Q: The target is a STAS/SEC14 domain-containing protein from Haloarculaceae: MSAETIEDATNYTIEWDDDIEAIVFTWDEYVSGQTFRDACEALLDAIKRKNASKALTDTRSVNAHDAEDQEWLRNDWMPRALDVGLEYSAIVHPDSVIAEMDVESMMDGADPSGAAPFLTSDVAEARQWLGDQ

The starting minibinder is: PPSPRERKRELRGLWWVEAYLFINELAAAQEEGEHGEEEIEELKEDFRDFMEWYRREWREIEEEEAAEAAAQ

The two are predicted to dock like this:
Amino acid sequence: MSAETIEDATNYTIEWDDDIEAIVFTWDEYVSGQTFRDACEALLDAIKRKNASKALTDTRSVNAHDAEDQEWLRNDWMPRALDVGLEYSAIVHPDSVIAEMDVESMMDGADPSGAAPFLTSDVAEARQWLGDQ
Amino acid sequence: PPSPRERKRELRGLWWVEAYLFINELAAAQEEGEHGEEEIEELKEDFRDFMEWYRREWREIEEEEAAEAAAQ
């Protein structure tokens, strides 16, 4: 009830959840190249507009990104995203990911900072976790 | 040169991006069924290597912070 639609594009949706003070980004279709980069820039702009420190990315509908987009994300987008004040991240993924992998155990052992992204297949669980941060 | 605080922030960002990318690659490989099993193992090995690197980098920064504090 407290969600505001910031942008509703063909390929992605960006909402502001006022109750938990988080940006909620949902991929609606696979994108690549400039379309992917434009979506990521829209996410950054939304984070800036709301001065958000929390973000949820729902990636259940998206296949792996191609190598050029991954490199851009690592080398161009991510450094700029850090400068806008983001502190907590949740990732909503398909059920199959956790059921076949001990992903949580893999991540616990390597996060000395305590700021690992929260991984779940349940969007309500991700919102709850972000609300608790 | 970046400060320890800036380097720690950069490492946290890398953690988020690498975790996001790993999850997407893993999901895509699982959709390939038995054809994706070798890729899944490669992805897990690569992510474990990243984790080991991340942990070592974080410790080095903490050692620098401790040395700076001791010099003050």

A: Every structure and outcome here comes from computational prediction, not measurement.

Q: In the binder's first helix, Arg9 touches target Leu82 and forms a salt bridge with Asp83. Does Arg9Val hold the target more firmly than the starting design, our incumbent?

A: No, about as firmly, by prediction. Valine keeps the contact with target Leu82, so the salt bridge seems dispensable. The incumbent stays.

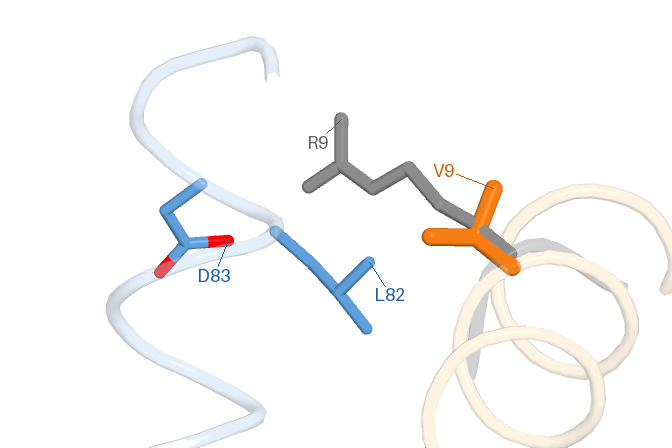
Arg9Val beside target Leu82 and Asp83, with the old side chain gray, the new one orange and target residues blue. The close-ups each come from a single predicted structure, whose polar contacts are dashed; the discussion ignores those that don't recur across predictions.

Q: Binder Leu26 rests on target Met101, while Lys44, in the second helix, grazes Met101 and Met106. I need something at least as good as the incumbent. Does Leu26Phe/Lys44Ile clear that bar?

A: Yes, it is predicted to match the incumbent, without replacing it. Phenylalanine shifts to target Val97, and isoleucine finds no steady partner, suggesting that neither original contact is essential.

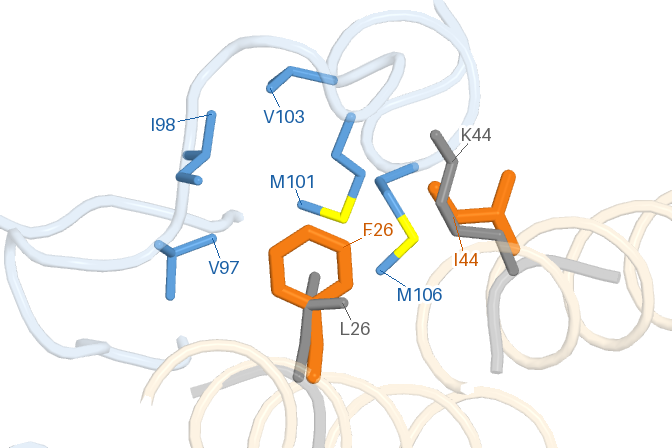
Leu26Phe/Lys44Ile with target Val97, Met101 and Met106.

Q: Binder Asn24 hydrogen-bonds to target Thr59. Before I order Asn24Leu, does it hurt binding?

A: No, it is computed to be essentially neutral and is not kept. Leucine lies against target Thr59 and Val62 through His65, where packing may offset the lost bond.

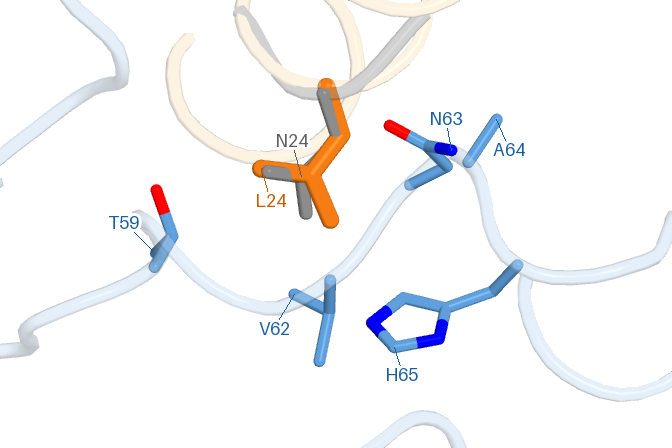
Asn24Leu with target Thr59 and Val62 through His65.

Q: Binder Val17 sits against target Leu73, Arg74 and Met78. Does Val17Asp leave affinity intact?

A: No, predicted affinity drops sharply, and the variant cannot be placed reliably on the target. The likely cost is burying a charge against a largely hydrophobic patch.

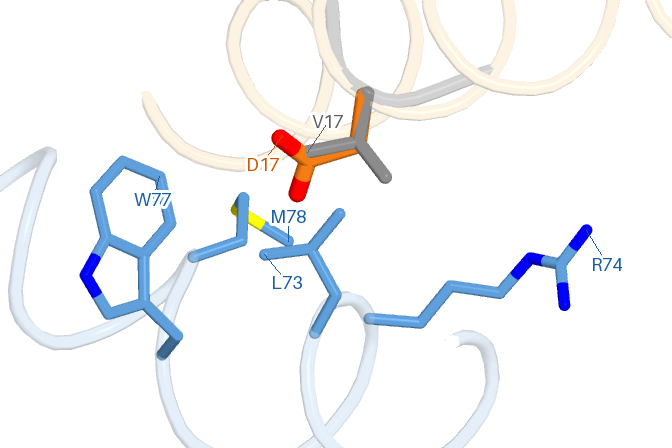
Val17Asp laid onto the incumbent's pose, near target Leu73, Arg74 and Met78.

Q: Binder Tyr20 hydrogen-bonds to target Trp27 and His65 and touches Thr57, Thr59 and Leu73; binder Leu26 meets target Met101. Might Tyr20Leu/Leu26Ser bind more poorly?

A: Yes, poorer binding is expected. Leucine only brushes the target, serine has no steady contact, and binder Asn24 loses its bond to target Thr59. Either mutation could be responsible.

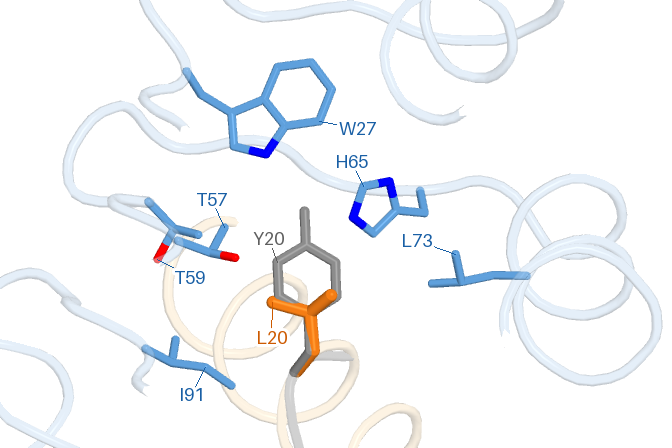
Tyr20Leu from the double variant, with target Trp27, Thr59 and His65.

Q: Claim: Tyr20Leu alone, giving up the same ring and hydroxyl, binds about as well as the incumbent. True or false?

A: False; it is predicted to bind worse. Leucine retains only target Thr59 as a partner, probably because it can neither fill the site nor supply the hydrogen bonds.

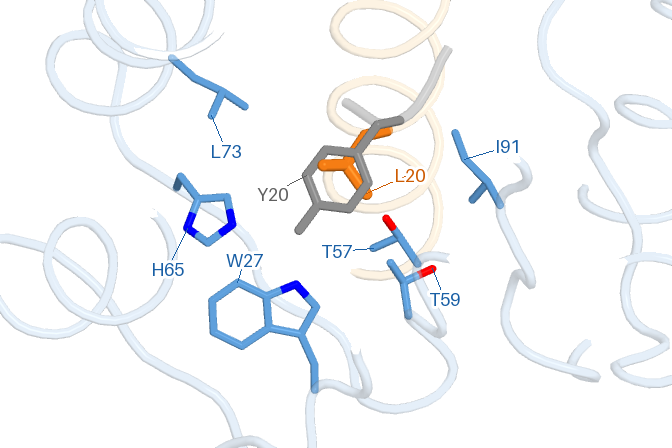
Tyr20Leu with target Trp27, Thr59 and His65.

Q: Binder Ile23 nestles against target His93, Val97 and Leu119. Does Ile23Arg give a firmer hold?

A: No, the modelled hold is weaker. Arginine instead hydrogen-bonds to target Thr59 and the backbone of Val62 and Asn63, which apparently fails to repay the lost hydrophobic packing.

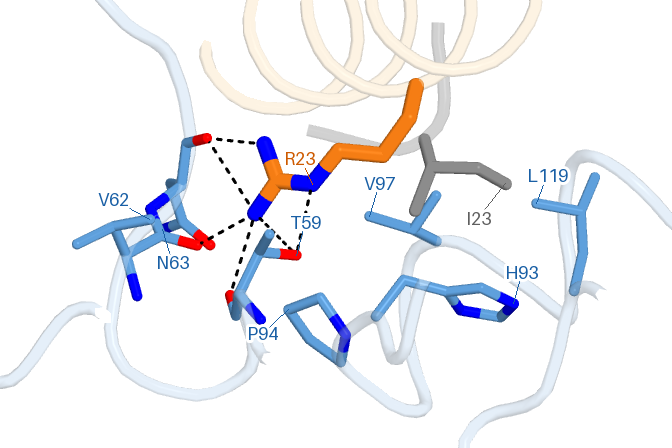
Ile23Arg with target Thr59, His93, Val97 and Leu119.

Q: Tyr20Asp/Gln30Arg replaces the tyrosine bonded to target Trp27 and His65, and a glutamine bonded to target Ser96, Glu100 and the Val97 backbone. Does it at least match the incumbent?

A: No, it is predicted to fall far short. Arginine forms a salt bridge with target Glu100, but aspartate hardly reaches the tyrosine's neighbours. A charge in that underfilled site is the likelier culprit, though neither mutation is isolated.

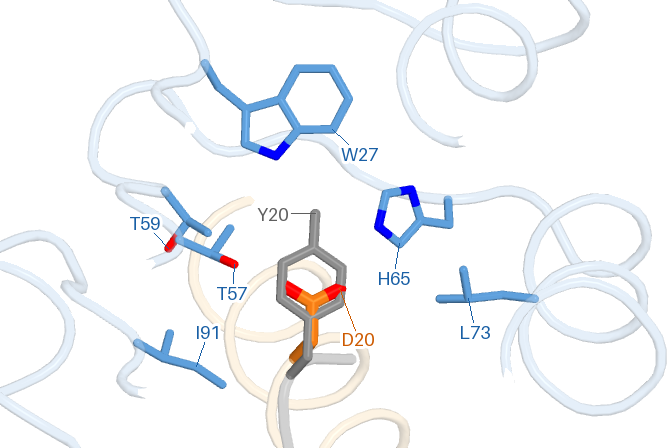
Tyr20Asp with target Trp27, His65 and Leu73.

Q: Binder Val17 and Leu21 together cover target Gln70, Leu73, Arg74 and Met78. Before Val17Arg/Leu21Gly goes on my order sheet, does it hurt binding?

A: Yes, predicted binding suffers. Arginine touches target Met78 and bonds to the Arg74 backbone, while glycine merely skims Gln70. Both positions lose target Leu73, which may explain the decline.

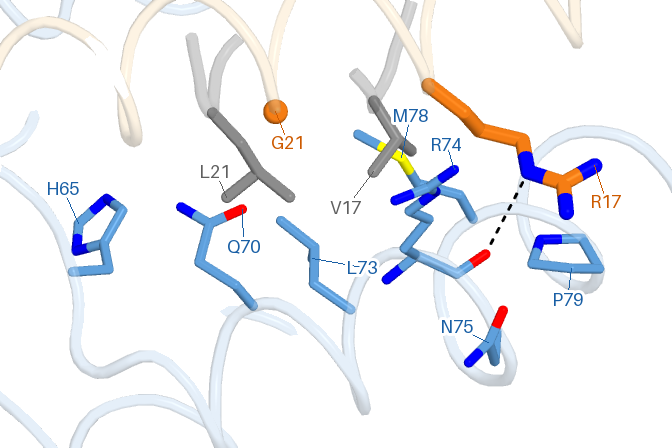
Val17Arg/Leu21Gly with target Gln70, Leu73, Arg74 and Met78.

Q: Back at binder Arg9, beside target Leu82 and Asp83, does Arg9His preserve affinity?

A: Yes, computed affinity is intact, and the incumbent stays. Histidine touches target Leu82 and bonds to its backbone, again suggesting that the Asp83 salt bridge is optional.

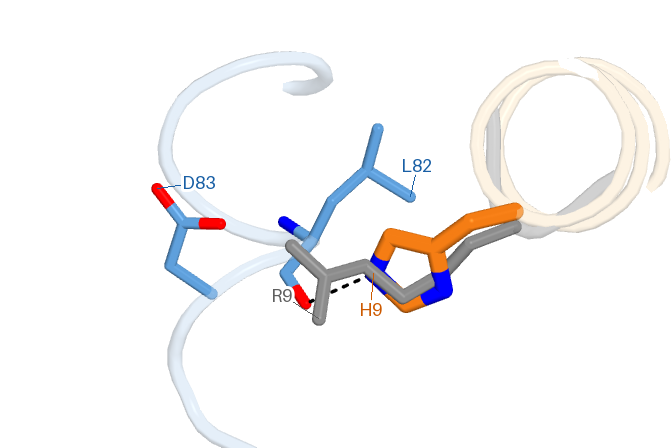
Arg9His with target Leu82 and Asp83.

Q: Binder Glu18 forms a salt bridge with target Arg74. Should I expect poorer binding from Glu18Tyr?

A: No, similar binding is expected, and the mutation is not kept. Tyrosine makes no lasting contact, so the ion pair probably adds little, as is common where water competes.

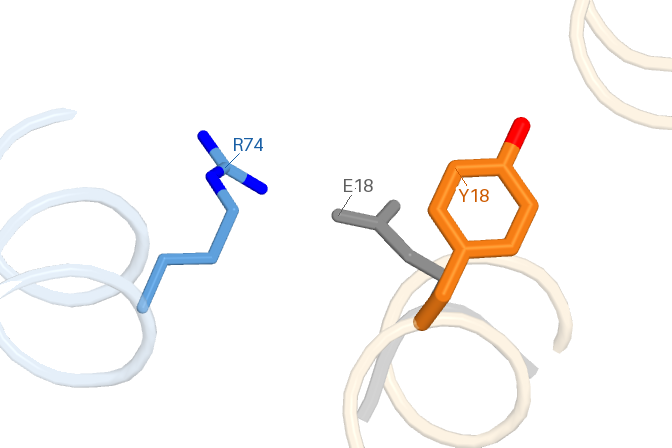
Glu18Tyr with target Arg74.

Q: Tyr20Phe/Asn24Leu replaces the residues bonded to target Trp27, His65 and Thr59. Claim: it and the incumbent bind about equally. True or false?

A: False; the variant is modelled as binding worse. Phenylalanine touches target Thr59 and Leu73, and leucine meets Val62. Since Asn24Leu alone is neutral, the missing tyrosine hydroxyl is the likely cause, although the mutations may interact.

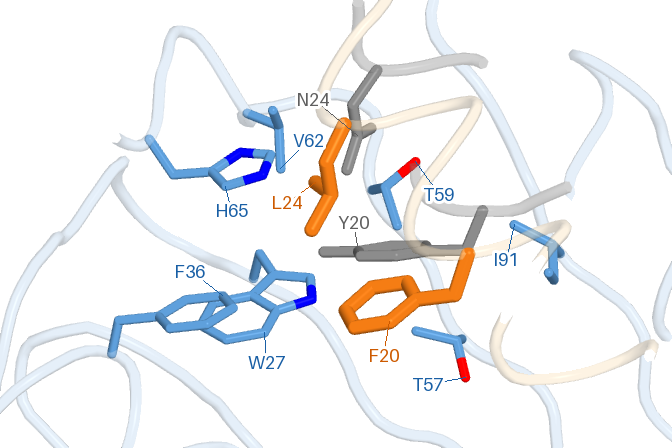
Tyr20Phe/Asn24Leu with target Trp27, Thr59, Val62 and His65.

Q: Binder Trp16 lies against target Leu86, Glu87, Ser89 and Pro117 and bonds to the Ala115 backbone. I'm curious whether Trp16Phe holds the target more firmly.

A: Yes, more firmly by prediction, and it becomes the incumbent. Phenylalanine contacts target Thr57, Trp77, Ser89 and Ile91, so the smaller ring seems to fit better against the target's strands. Binder Arg9, Arg12 and Asn24 also gain hydrogen bonds to the target's backbone.

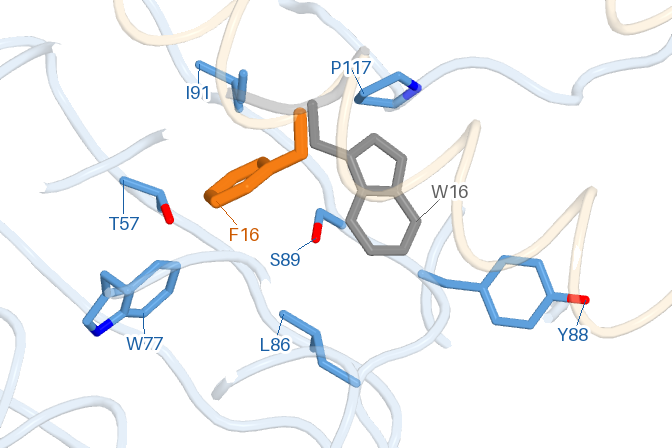
Trp16Phe with target Thr57, Trp77, Ser89 and Ile91.

Q: In this incumbent, Tyr20 still bonds to target Trp27 and His65, and Gln30 to target Ser96 and Glu100. Does adding Tyr20Trp/Gln30Leu clear the new bar?

A: No, it is predicted to fall short. Tryptophan touches target Trp27, Cys40, Leu73 and Trp77, and leucine meets Ser96 and Glu100, all without hydrogen bonds. Extra bulk probably cannot replace the tyrosine's bonds, though the leucine may contribute.

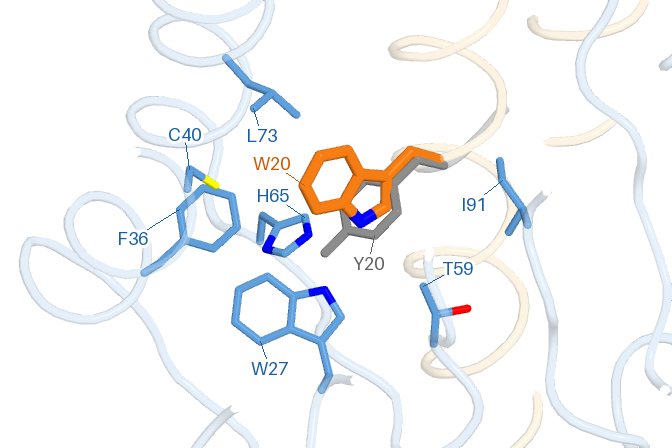
Tyr20Trp with target Trp27, Cys40, His65 and Leu73.

Q: Binder Arg9 now touches target Glu87 and bonds to the Leu82 backbone; binder Leu21 covers target Gln70, Leu73 and Arg74. Before I order Arg9Glu/Leu21Trp, does it hurt binding?

A: Yes, computed binding suffers. Glutamate only grazes target Leu82, while tryptophan moves to His65, Asp66 and Ala67 and bonds to Gln70. Repulsion from target Glu87, lost packing on Leu73 and Arg74, or both could be responsible.

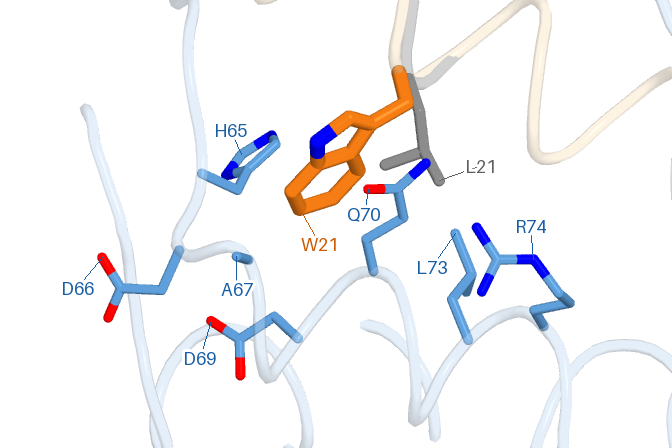
Leu21Trp with target His65, Gln70, Leu73 and Arg74.

Q: Tyr54, in the binder's second helix, lightly brushes target Asp111 and Ala116. Does Tyr54Phe leave affinity intact?

A: Yes, predicted affinity is intact, and the incumbent stays. Phenylalanine rests on target Ala115, and this hydroxyl appears unimportant.

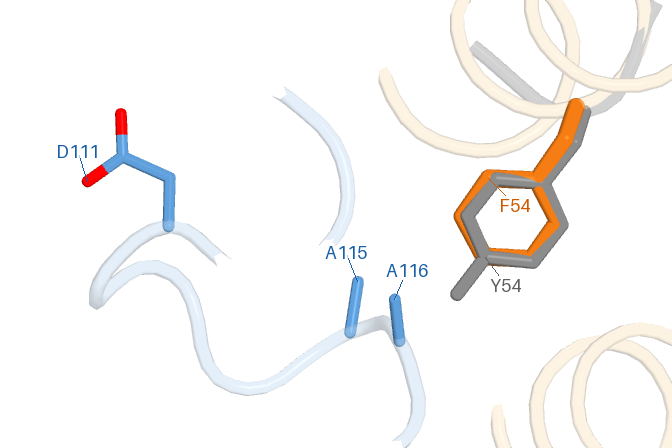
Tyr54Phe with target Asp111, Ala115 and Ala116.

Q: Binder Trp15 contacts target Met107, Asp111, Ala116 and Pro117, and binder Gln30 bonds to target Ser96 and Glu100. Might Trp15Gly/Gln30Ile bind more poorly?

A: No, it is expected to bind better and becomes the incumbent. Isoleucine lies against target Ser96, Val97 and Glu100. Glycine scarcely reaches target Pro117, which binder Ala19 now touches. Removing bulk may let the helix settle while isoleucine adds packing, but neither mutation can be credited alone.

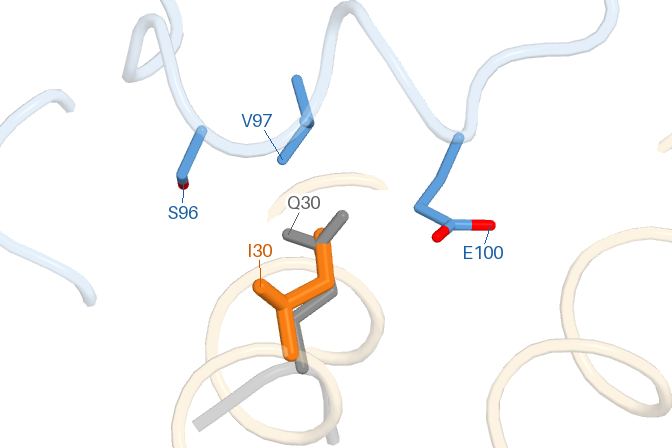
Gln30Ile with target Ser96, Val97 and Glu100.

Q: Which design is best overall?

A: The one carrying Trp15Gly/Trp16Phe/Gln30Ile, predicted to bind far better than the start: PPSPRERKRELRGLGFVEAYLFINELAAAIEEGEHGEEEIEELKEDFRDFMEWYRREWREIEEEEAAEAAAQ

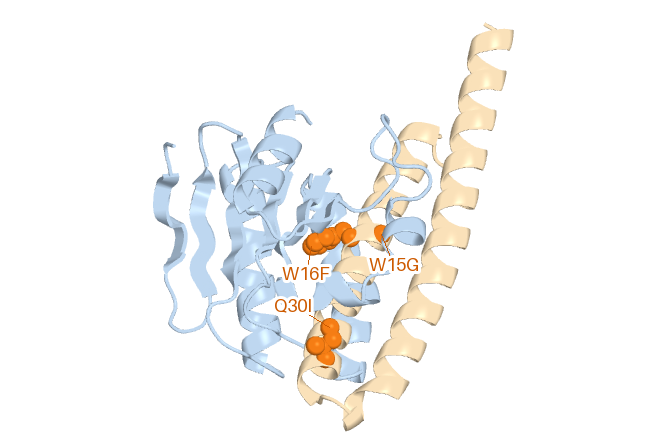
The final complex, with the target pale blue, the binder pale orange and side chains that differ from the start as orange spheres.

Q: What does this target want from a binder?

A: The predictions favor an interface carried by the binder's first helix. They favor phenylalanine over tryptophan at 16, against the target's strands, and tyrosine at 20, bonding to target Trp27 and His65. Hydrophobic side chains suit 17 and probably 21, along the target helix bearing Leu73, and 23, beside target His93. Glycine at 15 and isoleucine at 30 are favored as a pair.

Binder positions 9, 18, 24 and 54 tolerate the single mutations tried. The predictions argue against putting charges at 17 or 23, and against replacing binder Tyr20, since every variant lacking it fares worse.